Researcher: The target is a Cupin 2 conserved barrel domain-containing protein from Coleophoma: MPTSLPQLNVHITTDSAGTSKFTSPAPVIPPSAPPNPVFQGSYVYCTPPPLSLKNDADLVYYHTAMSKAPLPSFPAAGGSVCTVLDFPPSPEGKGGMLHRTKTLDYIFILEGELELSLDSGEKRVCRKGDIVVQRSAMHAWRNVSATEGARMATVVLGAEEAVEGGVEVGK

The starting design is an 83-residue minibinder: MDLIEKIKKAESIDEAVQLVMKEVAEIHMDPEGPSLDPNDPPNKLFNRVLSLKSKYDDEGITDLEEFKEKLIELYEEFLEDLQ

Computed backbone of the complex, before any changes:
Amino acid sequence: MPTSLPQLNVHITTDSAGTSKFTSPAPVIPPSAPPNPVFQGSYVYCTPPPLSLKNDADLVYYHTAMSKAPLPSFPAAGGSVCTVLDFPPSPEGKGGMLHRTKTLDYIFILEGELELSLDSGEKRVCRKGDIVVQRSAMHAWRNVSATEGARMATVVLGAEEAVEGGVEVGK
Amino acid sequence: MDLIEKIKKAESIDEAVQLVMKEVAEIHMDPEGPSLDPNDPPNKLFNRVLSLKSKYDDEGITDLEEFKEKLIELYEEFLEDLQ
């Protein structure tokens, strides 16, 4: 499912002989996972636990991770993944599954409108410019427009512990 | 090829997880919007798979064949829940 949203360009800095500069070639076109019925994800950056900028450790990690298939889904505790999610127009009201991850997510609505639903039954339509701090919520996202695409940027931080409840592991 | 056979052929934990997440999402989309019941079978499966992956990541466990066996068990329980 293609989207009509603008192409993403990523600008990454690096160091050369004590001087800050941009990586080359630039800008970087972030790799994308194959689309699923709900959204297409574009991968901006990722970091391992622990984060070290020394000797380009984070850049090496990022390049290695982006060269593999499939691209990483969510980070281990102490790591991070930054993605942009594009939700195509949804004439049938399709949405993702209700789920929880062991993560703290900073989410920025960049285009269109996206509905956040929680297992309490509460729903919020989040609009361009809105910010969500998602604290391991049992949640689902969907595009509420039959005609317009929507886009969010996410910075997902792996947590040591999740919020309790709603999930049984292992049985 | 059914999902269990695809899982058995997966060459990494990430691939195996992706197979389950994608297939369940593709089959069990609700045109009225997502179910808000965490115990609804697709939601329950998604969460259990994510928890299993998180456990392996956090503990540094890399045994692919063991992961596949546990993942298949979760999927089989999901199929029973659909009854």

How does it sit?

Modeller: Its second helix lies against target loops at P37 and P70, and the following loop reaches target L98 and A140. On its third helix, N43 and N47 hydrogen-bond to the target backbone, L50 rests against target F74 and H99, and D58 pairs with target K102. All structures and outcomes here are computed, not measured.

Researcher: Would a binder with G33Y, F46Y and R48E bind less well than the start?

Modeller: Yes, far less well, by prediction. Originally F46 rests on target M97, while G33 and R48 only graze the target. The variant cannot be placed reliably, so contacts cannot single out a cause.

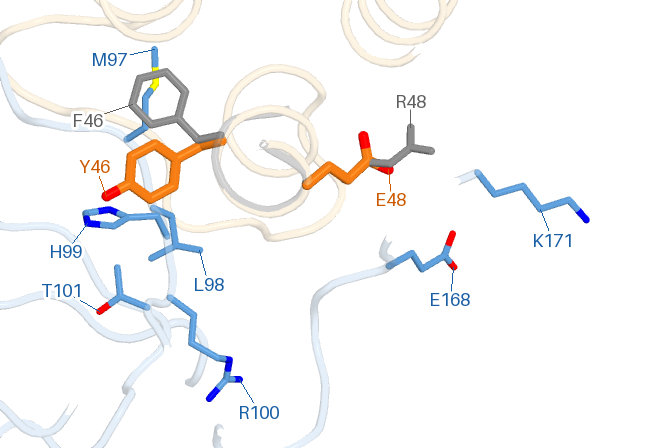
F46Y and R48E overlaid on the earlier pose near target M97, H99 and E168, with old side chains gray, new ones orange and target residues blue. Each close-up shows one of several predicted models, with close polar atoms joined by dashes; the discussion ignores those that don't recur across predictions.

Researcher: Is A25L with R48Q a neutral change?

Modeller: Yes, predicted binding is about the same. The larger L25 reaches target N36, while Q48 gives up faint contacts around target G170. The start remains the baseline.

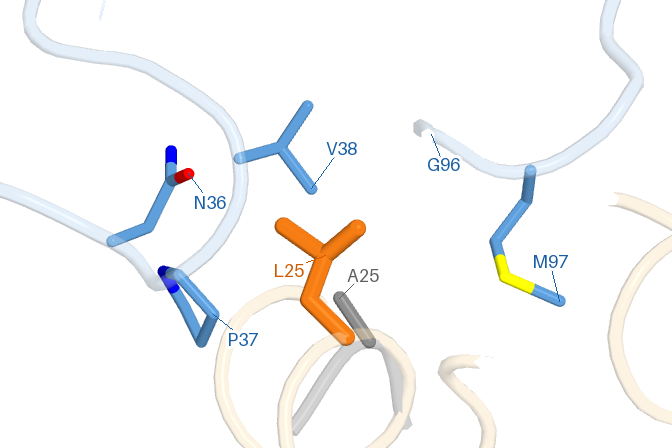
A25L beside target N36, P37 and M97.

Researcher: Is the K22Y, M29A, F46Y variant worth pursuing?

Modeller: Yes, it is predicted to bind better and becomes the baseline. K22 has no stable partner, whereas Y22 lies against target P35 and N36. Of methionine's contacts, A29 keeps only target K94, and Y46 adds target H99 to M97. The added ring packing may outweigh the lost bulk, though no mutation is tested alone.

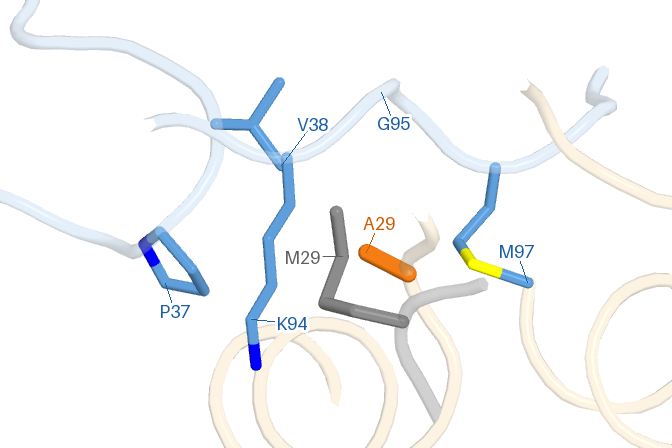
M29A near target P37, V38, K94 and G95.

Researcher: Do E32F and P42N do anything to binding?

Modeller: Yes, they are expected to weaken it greatly. E32 only brushes target R142, and P42 target M97, yet the variant has no dependable pose. Losing a charge or a rigid proline could matter, but that is conjecture.

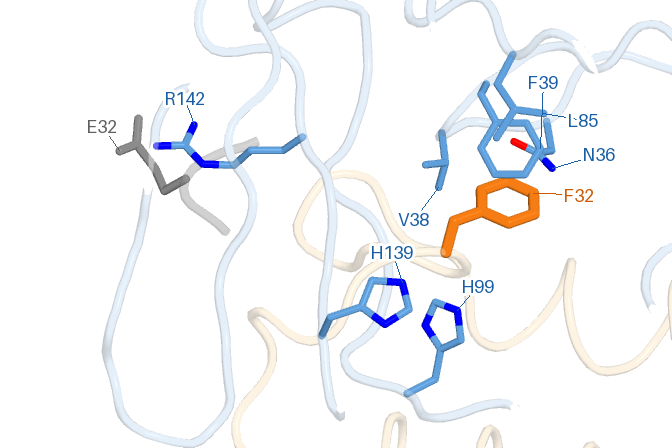
E32F overlaid on the earlier pose, with target F39, H99 and R142.

Researcher: How would you classify A25Y with N47F: affinity-enhancing, affinity-reducing or neutral?

Modeller: Strongly affinity-reducing in the prediction, with no trustworthy placement. In the baseline, A25 touches target P37, and N47 hydrogen-bonds to the backbone of target L98 and R100. Phenylalanine's side chain cannot make those bonds, though crowding by Y25 could also contribute.

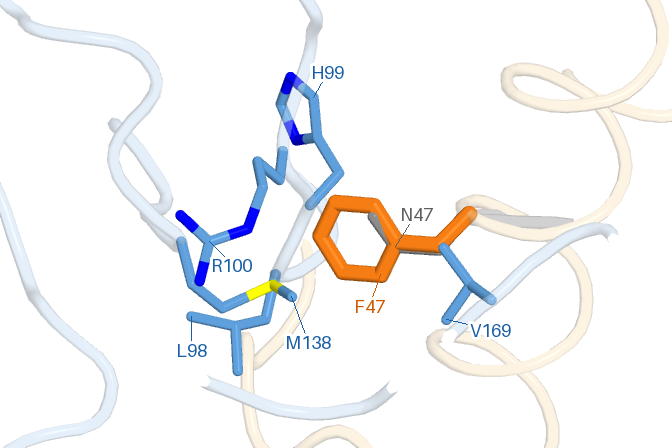
N47F overlaid on the earlier pose beside target L98, H99 and R100.

Researcher: Are D14Q and Q18E tolerated without loss of affinity?

Modeller: No, predicted affinity falls sharply. Both positions stay near target P70, and Q14 adds a hydrogen bond to target S73. Elsewhere, binder D58 loses a bond to the target backbone and binder S51 gains one. These exchanges don't explain so large a drop.

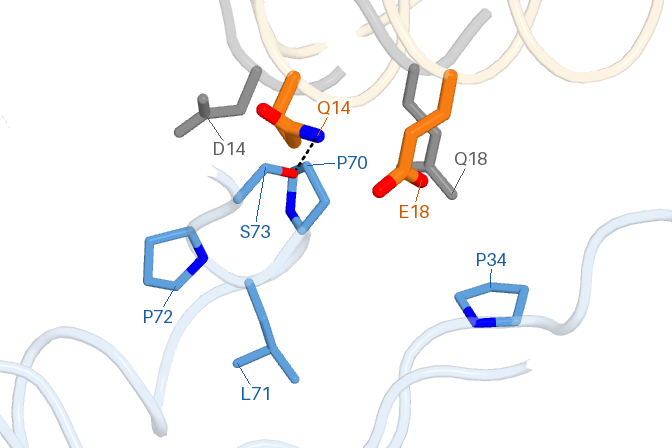
D14Q and Q18E near target P34, P70 and S73.

Researcher: Would Y22E with N43I bind less well than the baseline?

Modeller: Yes, much less well, as modelled. E22 loses tyrosine's packing against target P35 and N36. I43 still touches target L98 but no longer hydrogen-bonds to its backbone. The binder shifts and its L50 leaves target F74, suggesting that both helices lose some grip.

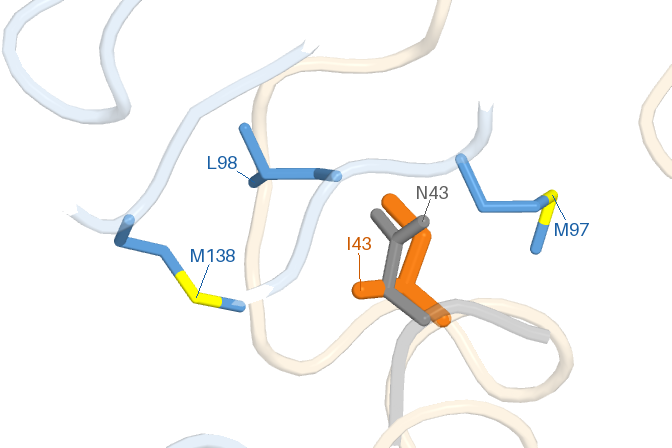
N43I beside target M97, L98 and M138.

Researcher: Is the combination of E32R, D37L and N39Q neutral?

Modeller: No, it is predicted to be very detrimental. The original loop residues have little or no contact with the target, and the variant has no credible pose. Removing two negative charges might alter the loop's shape or electrostatics, but contacts cannot tell us.

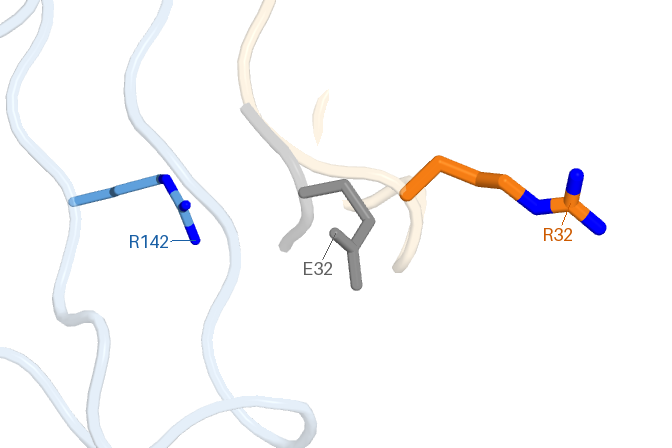
E32R overlaid on the earlier pose near target R142.

Researcher: Is M21E with D30S worth pursuing?

Modeller: Yes, computed binding improves, and both mutations join the baseline. Unlike M21, E21 skims target F39 and M97. S30 gives up a backbone hydrogen bond to target G95. Binder Y22 gains packing against target P34, and binder A25 trades target P37 for N36 and M97, so the helix may seat better. Binder N43 loses its bond to target L98, suggesting that bond is dispensable.

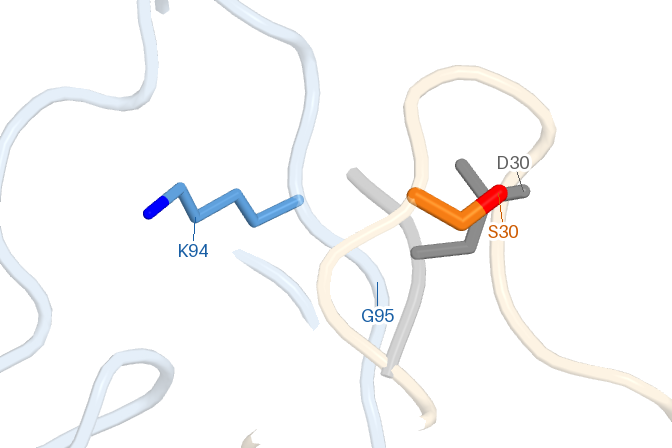
D30S beside target K94 and G95.

Researcher: Do N43D, L50I and D57N affect binding at all?

Modeller: Yes, they weaken predicted binding severely. D43 regains the bond to target L98, I50 adds target T101 to F74 and H99, and N57 stays against target A76. However, binder A25, H28 and P38 lose packing against target M97, G96 and D119, respectively. Those losses may outweigh the gains, but the cause is unclear.

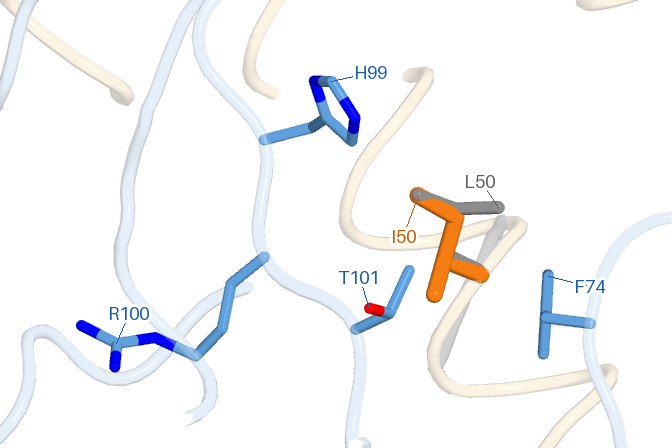
L50I beside target F74, H99 and T101.

Researcher: How would you classify P31E with E32D?

Modeller: Affinity-enhancing, by prediction, so both are carried forward. E32 has no lasting contact in the baseline, but the shorter D32 forms a salt bridge with target K94. P31 grazes target E92, whereas E31 grazes target K94 and G95. Two acids near a lysine plausibly help, as may new packing of binder E21 against target F39 and binder A25 against target V38.

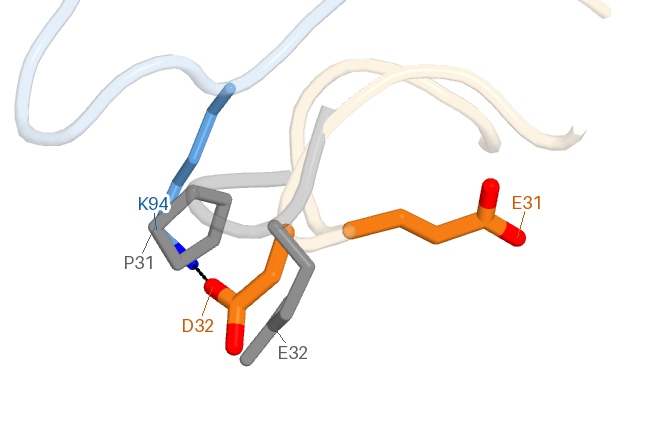
P31E and E32D near target K94, with the old binder overlaid on the new pose.

Researcher: Are K44R and Y46H tolerated?

Modeller: No, modelled affinity drops steeply. R44 loses lysine's contact with target G170. H46 keeps target M97 and H99, even hydrogen-bonding to the latter, but binder E21, Y22 and A25 each lose a contact. The smaller ring might support the neighbouring helix less well, though this trial cannot separate the mutations.

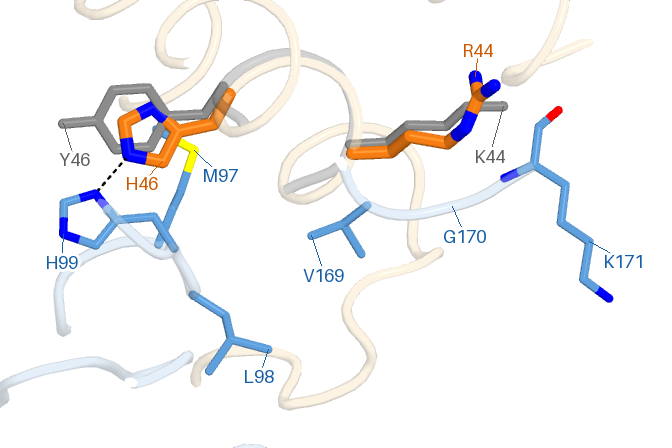
Y46H and K44R near target M97, H99 and G170.

Researcher: Would the E26L, L36S, P38K variant bind less well than the baseline?

Modeller: Yes, it is expected to bind far worse. L26 stays against target P37, while the small, polar S36 leaves target S117. K38 trades proline's packing against target L98 for a salt bridge with target D119. Binder Y22 also loses target P34. The new charge pair apparently cannot offset lost packing and perhaps a looser loop.

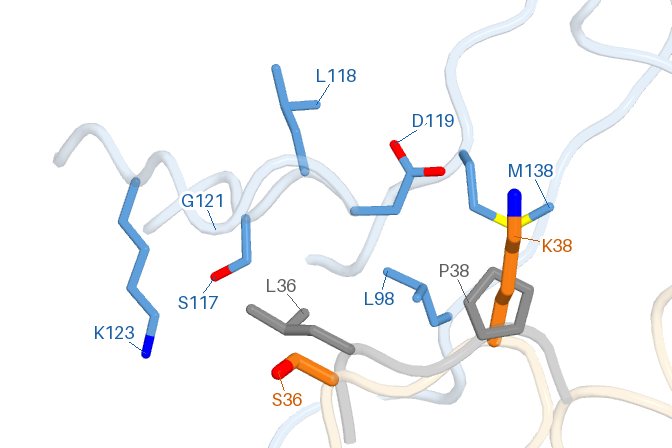
P38K and L36S near target L98, S117, D119 and M138.

Researcher: Is A25L with E26M neutral?

Modeller: No, it is computed to be very harmful. L25 keeps target N36 and M97 but loses V38, while M26 stays against target P37. Binder D14, E21 and Y22 also lose contacts. A25L appears in an earlier neutral pair, so either the helix now has less room or losing E26 matters.

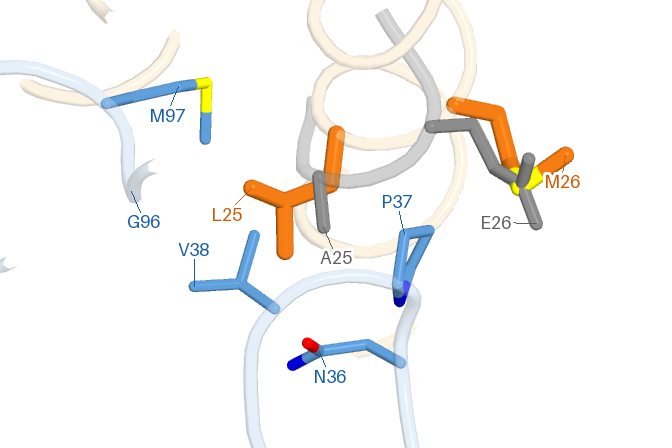
A25L and E26M beside target N36, P37, V38 and M97.

Researcher: Is the E21W, L36V, Y46N variant worth pursuing?

Modeller: No, its predicted binding is much weaker. W21 swaps target F39 for F74, H99 and T101, V36 moves from target S117 to D119, and N46 trades target H99 for a bond to target L98's backbone. The binder shifts, losing contacts at target P70 and P72. Adding one ring and removing another may unseat the second helix.

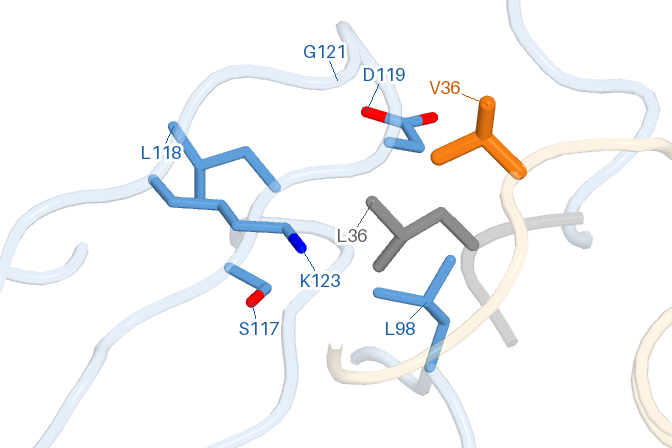
L36V near target L98, S117 and D119.

Researcher: Do E21F and E31Q do anything to binding?

Modeller: Yes, they weaken it greatly in the prediction. In the baseline, E21 rests against target F39 and E31 brushes target K94. The variant's placement is too uncertain to interpret, so added bulk and lost charge are only guesses.

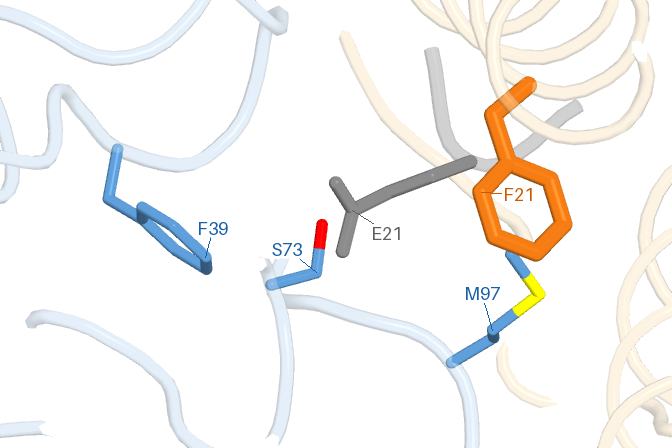
E21F with target F39, S73 and M97.

Researcher: Which design is best overall?

Modeller: The one carrying M21E, K22Y, M29A, D30S, P31E, E32D and F46Y. Its interface is confidently modelled, and it is predicted to bind far better than the start: MDLIEKIKKAESIDEAVQLVEYEVAEIHASEDGPSLDPNDPPNKLYNRVLSLKSKYDDEGITDLEEFKEKLIELYEEFLEDLQ

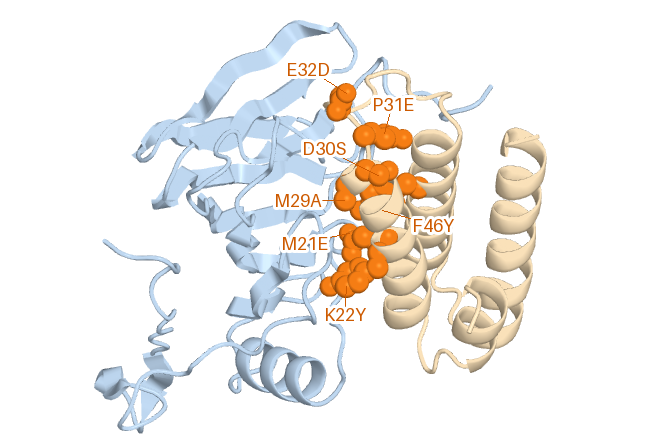
The final complex, with the target pale blue, the binder pale orange and the side chains that differ from the start as orange spheres.

Researcher: What does this target want from a binder?

Modeller: On the third helix, the predictions favor an amide at 47 to bond with the backbone of target L98 and R100, tyrosine at 46 against target M97 and H99, leucine at 50 against target F74, and an acid at 58 for target K102. On the second, they favor E21, an aromatic Y22 and a small A25 along target P34 to F39, with D14 near target P70. In the binder's loop, they favor aspartate at 32 for target K94 and nonpolar packing from L36 and P38.

They disfavor variants with large rings at binder 21, 25 or 47, smaller polar residues at 46, or no acid at 32. Those mutations all come with others, so each lesson is an inference. They also warn against gaining a hydrogen bond or salt bridge at the expense of packing elsewhere.